The starting design is a 66-residue minibinder that lays two helices against its target, a bacterial PEP-utilising enzyme mobile domain-containing protein.

Target sequence: MRFTGVPAEPPPPVSGGETLRGWAAGVGRSTGRARALTEPDPGAIAEGEVLVARATDSSWTPVFLRAGGIVVERGGPLSHAAVVARELGVPAVLNVPAATAALDGRLVTVDGDRGEVVIHREPS

Starting binder: MSRAEMEFEREIRRGLRAFRRERRRIKREAAESGGDPTAALIRLRRRFAERLTRIAEEYMRRKRNQ

The two are predicted to dock like this:
Amino acid sequence: MRFTGVPAEPPPPVSGGETLRGWAAGVGRSTGRARALTEPDPGAIAEGEVLVARATDSSWTPVFLRAGGIVVERGGPLSHAAVVARELGVPAVLNVPAATAALDGRLVTVDGDRGEVVIHREPS
Amino acid sequence: MSRAEMEFEREIRRGLRAFRRERRRIKREAAESGGDPTAALIRLRRRFAERLTRIAEEYMRRKRNQ
């Protein structure tokens, strides 16, 4: 939708979009650009961006340390990802099927308390 | 899993164990003295992050060169 200088009605809200659900891990909430990674390379993610991966293990700790939030397709509440994310204070949501395909490149909010990942609609 | 991958995972686990040990020490000393461990814990996390980032960067460099 486009405004032509003097809007006839208020602009639509910029927030909103799809919400994915998983298991809550790591406390808090963070918003950032999602980056899907297949290897534990901390150089592939900018500080504060959201890591998205199919699965992780302790070798991913360096990436967790750069990430502002974490989303993993596979993993439960007792997994290394859950334990380490909570230990490092990084919001995380686990067990989110197809997260790498759905989230890569998108602006998202990871809510580690509610187990939710909100995909934000971005205006042009 | 390659030998390089196994060595990388071992180094990360070793680093995490050392971080956990040092974090416990800092918290214990603060509790005994009635002090606030926050600044020391922040510094520990930064040093830990730097150490693990160097380990991961070295691994990625070696993997790229193979």

Every structure and binding effect described here is computed, and none is measured.

On the binder's first helix, Phe8 and Ile12 rest against target Ser59, Phe19 meets target Leu88, and Arg20 and Arg23 form salt bridges with target Glu87. On its second helix, Phe48, Ala49 and Leu52 gather around target Leu65, while Arg45 hydrogen-bonds to the backbone of target Leu88. Each variant is built on the best design so far, called the baseline.

If Arg20Ala/Ala49Leu is introduced into the binder, the predicted verdict is severe impairment. Arg20 had paired with target Glu87 and Ala49 had touched target Leu65, but the variant cannot be placed reliably. Lost charge or added bulk could be responsible, and the paired swaps do not tell us which.

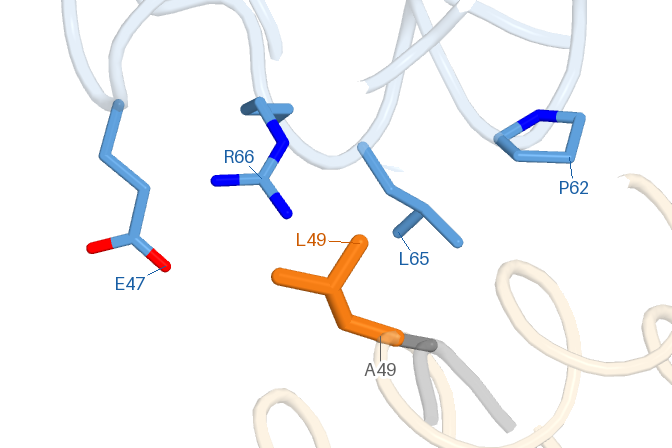
Ala49Leu near target Glu47, Pro62, Leu65 and Arg66, with the old side chain gray, the new one orange and target residues blue. Here and below, any dashes link polar atoms that lie close in one sampled model; the text follows the consensus of the predictions, so the two can differ.

Once Arg45Lys is introduced, the design becomes a much weaker binder in the prediction. No dependable pose remains. Lysine keeps the charge, so the bond to the target's Leu88 backbone probably needs arginine's longer reach or its broad guanidinium group.

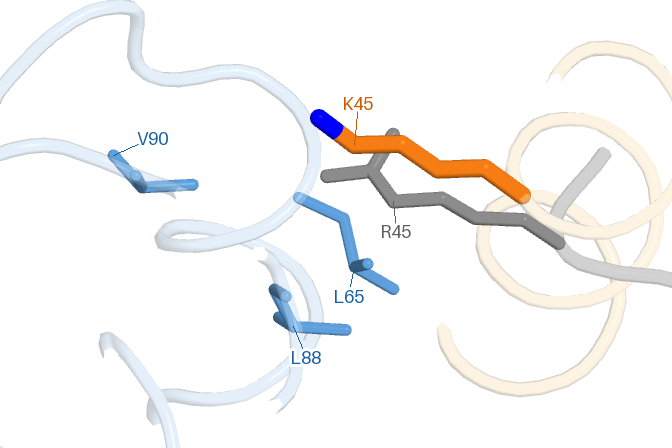
Arg45Lys beside target Leu65, Leu88 and Val90.

Judged against the baseline, the Ala56Leu/Met60Gln variant's modelled hold is firmer. Leu56 keeps alanine's contacts with target Pro42 and Pro62 and also reaches target Ser59. Gln60 only grazes target Pro40, whereas methionine lay against both Pro40 and Asp41. Leucine plausibly fills the space between the prolines better, although neither swap is tested alone.

The pose also shifts. Binder Phe8 gains target Ser58, Ile12 trades target Pro62 for Thr61, Phe19 gains target Leu65, and Glu9 moves away from the like charge of target Asp57. Both swaps are carried forward.

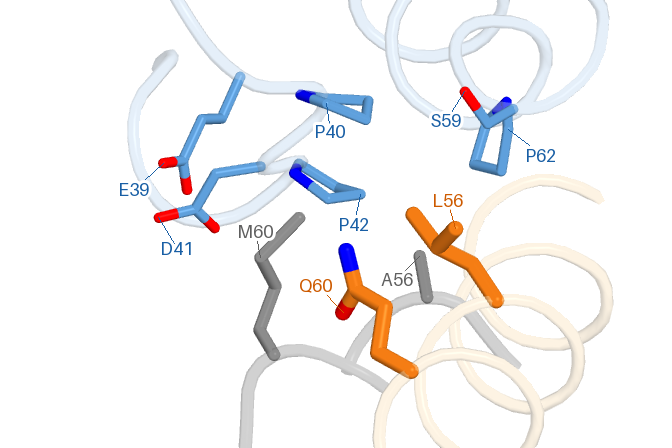
Ala56Leu/Met60Gln among target Pro40, Asp41, Pro42, Ser59 and Pro62.

With Arg46Lys, the expected result is impaired binding. In the new baseline, Arg46 lies against target Glu47 and forms a salt bridge with it, while lysine makes no lasting contact. Positive charge alone again seems insufficient.

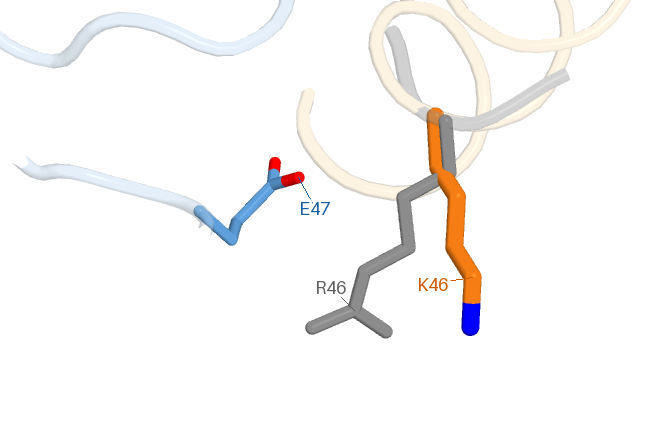
Arg46Lys next to target Glu47.

Once Glu9Val is in place, predicted binding becomes far weaker. The baseline's Glu9 hydrogen-bonds to target Ser58, which valine's side chain cannot do. That loss may be why the variant has no trustworthy placement.

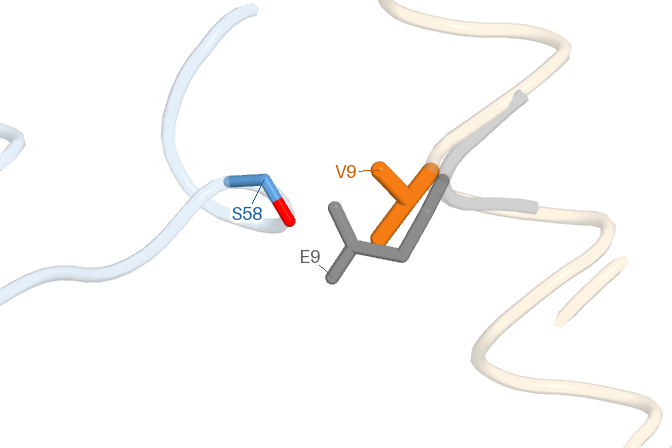
Glu9Val near target Ser58, with the variant laid onto the baseline's pose.

Compared with the baseline, Arg23Asp/Arg46Glu has a much looser computed hold. Arg23 had bonded to the backbone of target Glu87, but Asp23 finds no steady partner. Glu46 merely brushes target Glu47, with the salt bridge gone. Both swaps put acids near target acids, so repulsion is a likely contributor.

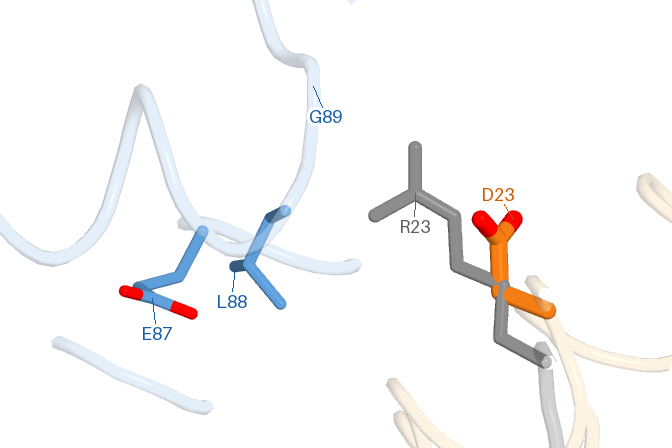
Arg23Asp beside target Glu87, Leu88 and Gly89.

If Glu9Leu is introduced, the forecast is a large loss of binding. No convincing pose emerges. Leucine is longer than valine and better suited to a helix, yet equally unable to bond to target Ser58, which points toward a need for polarity here.

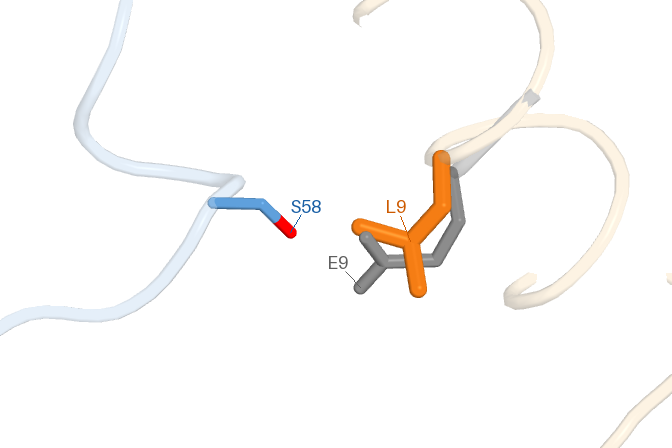
Glu9Leu near target Ser58, superimposed on the baseline's pose.

With Phe8Ser, the design is predicted to become a far weaker binder. The phenylalanine ring had covered target Ser58 and Ser59, and without it the binder's placement is uncertain. Serine presumably offers too little surface, a reminder that even polar target residues can provide a place to pack.

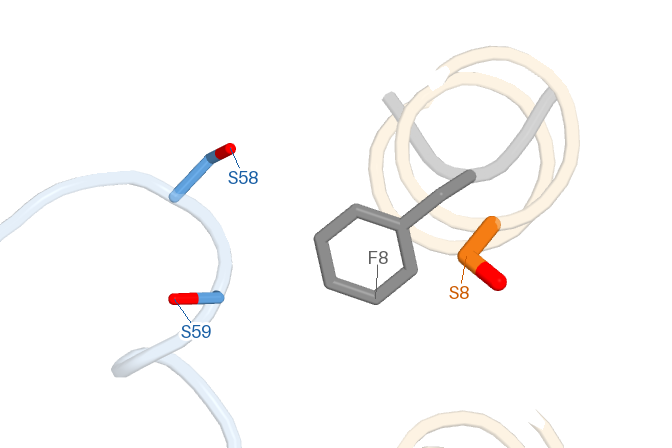
Phe8Ser alongside target Ser58 and Ser59.

Against the baseline, the Glu9Asp/Arg45Lys variant's modelled grip is much looser. Asp9 preserves the hydrogen bond to target Ser58. Arg45, which in this baseline bonds to the backbone of target Leu65 and Ala67, gives way to a lysine that simply leans on Leu65. Lysine is the likelier cause, given its earlier result alone, but aspartate is not cleared.

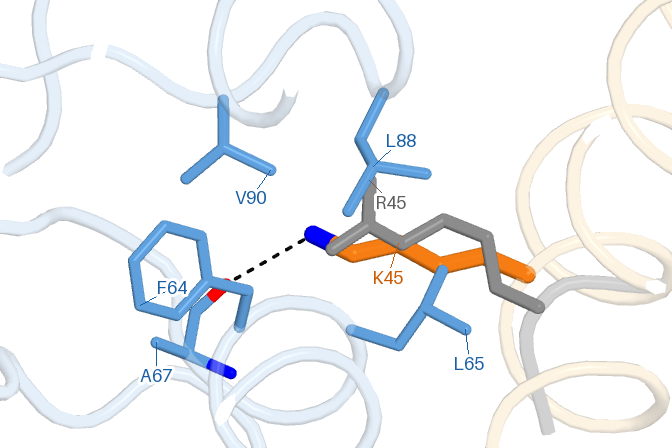
Arg45Lys among target Phe64, Leu65, Ala67, Leu88 and Val90.

If Arg46Tyr is made, the computed verdict is heavy impairment. Tyrosine still lies against target Glu47 and hydrogen-bonds to it, but cannot form a salt bridge. A neutral bond appears to be a poor substitute for arginine's charged pairing.

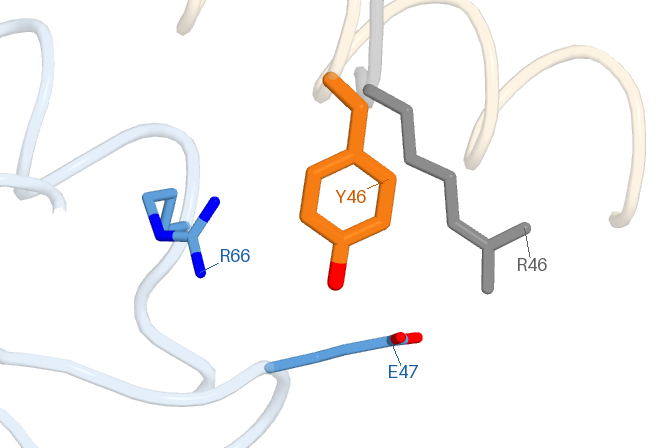
Arg46Tyr with target Glu47 and Arg66.

Once Leu52Gln is introduced, expected binding becomes much weaker. Leucine had nestled against target Thr61, Pro62 and Leu65, and glutamine loses Thr61. Binder Arg23 also loses its bond to the target's Glu87 backbone. Burying an amide on this largely nonpolar patch probably costs hydration that the target cannot repay.

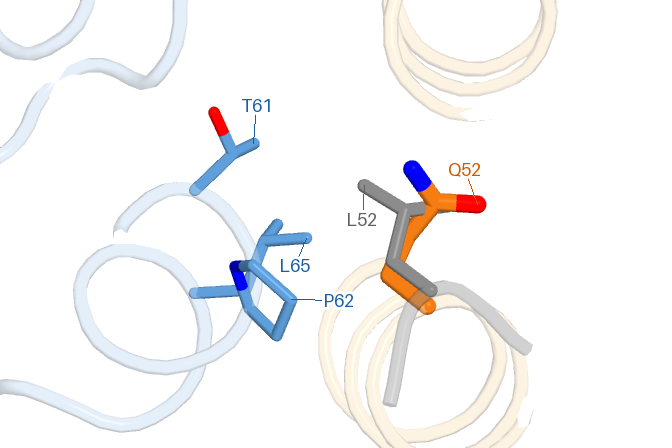
Leu52Gln against target Thr61, Pro62 and Leu65.

Set beside the baseline, Arg46Gln/Leu56Phe has a far looser predicted hold. Its position on the target is unresolved. Glutamine removes the charge that paired with target Glu47, and phenylalanine may crowd leucine's place by target Pro42, Ser59 and Pro62. Their separate costs are unknown.

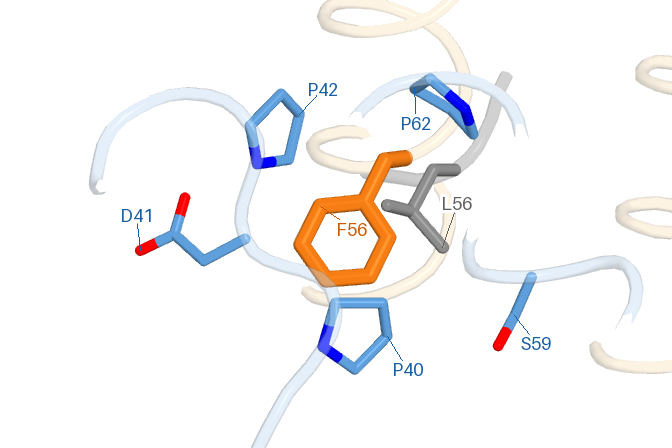
Leu56Phe amid target Pro40, Asp41, Pro42, Ser59 and Pro62.

If Glu9Phe/Arg20Leu is introduced, binding is predicted to suffer greatly. No reliable arrangement is found. Arg20 only skims target Glu87 in the baseline, whereas Glu9 bonds to target Ser58. The other nonpolar swaps at position 9 make phenylalanine the stronger suspect.

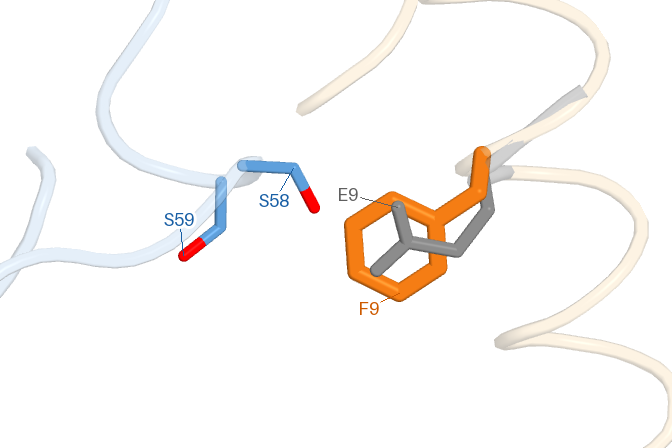
Glu9Phe near target Ser58 and Ser59, overlaid on the baseline's pose.

Once Arg46Ala/Leu52Phe is in place, the modelled binder becomes much weaker. Alanine abandons target Glu47, while Phe52 keeps leucine's partners, target Thr61, Pro62 and Leu65. Elsewhere, binder Leu16 loses target Thr61, Thr53 loses target Pro42, and Arg23 loses its bond to the target's Glu87 backbone. The larger ring may push its neighbours away, but the missing salt bridge could also explain the result.

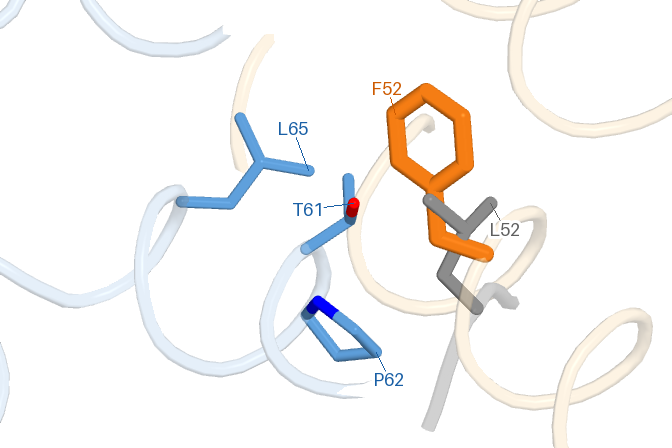
Leu52Phe facing target Thr61, Pro62 and Leu65.

Judged against the baseline, the Arg45Ser variant's expected hold is far looser. It settles into no clear pose. Serine is probably too short to replace arginine's bonds to the backbone of target Leu65 and Ala67.

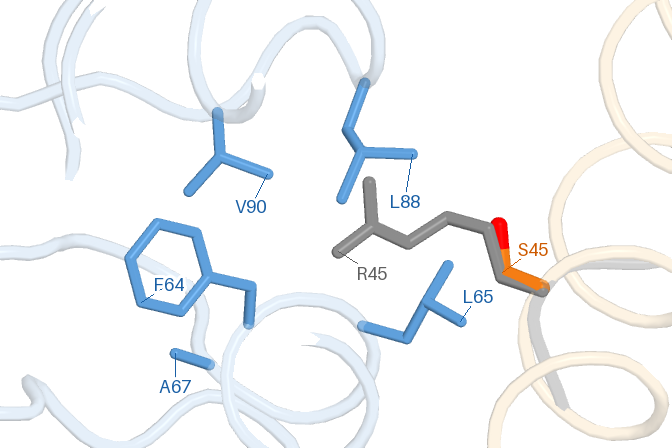
Arg45Ser laid onto the baseline's pose, near target Phe64, Leu65, Ala67 and Leu88.

If Arg20Val is introduced, the predicted verdict is improvement. Valine, like the arginine before it, makes only glancing contact with target Glu87, while binder Arg45 gains packing against target Leu65. The contacts at position 20 do not explain the gain. This swap is carried forward.

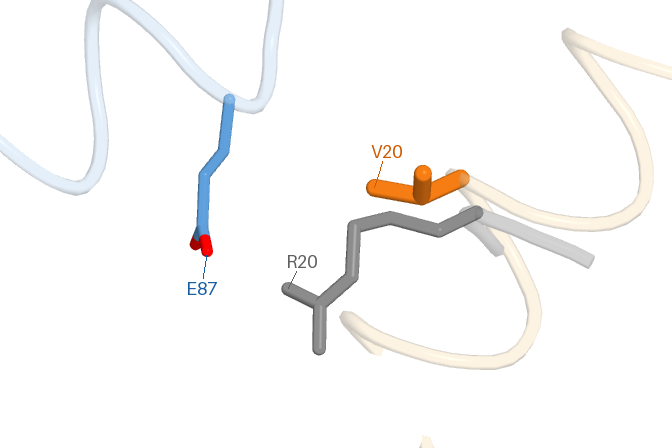
Arg20Val next to target Glu87.

The best design overall is therefore Arg20Val/Ala56Leu/Met60Gln. It is predicted to bind far better than the starting design, and its interface is modelled with confidence.

Final binder: MSRAEMEFEREIRRGLRAFVRERRRIKREAAESGGDPTAALIRLRRRFAERLTRILEEYQRRKRNQ

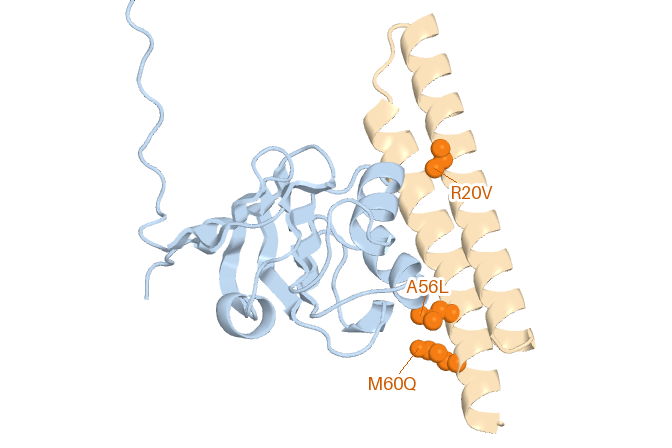
The whole final complex, with the target pale blue, the binder pale orange, and the side chains from Arg20Val/Ala56Leu/Met60Gln as orange spheres.

For this target, the predictions favor a nonpolar core bordered by specific polar contacts. On the binder's second helix, Ala49 and Leu52 cover target Leu65, and Leu56 spans target Pro42 and Pro62, though its benefit is seen only together with Gln60. On the first helix, Phe8 supplies a broad surface over target Ser58 and Ser59. Binder Ile12, Leu16 and Phe19 extend the packing across target Thr61, Leu65 and Leu88, but are never varied.

Around that core, the predictions favor arginine at binder position 45 to reach the target's backbone, arginine at 46 to pair with target Glu47, and a hydrogen-bonding glutamate at 9 for target Ser58. Binder Arg23 also bonds to the target's backbone, although it is never tested alone. Position 20 contributes little direct contact and, in the shifted pose, does better with valine than arginine.

The swaps to avoid are nonpolar residues at binder position 9, a small polar residue at 8, an amide at 52, and replacements for Arg45 or Arg46, even lysine.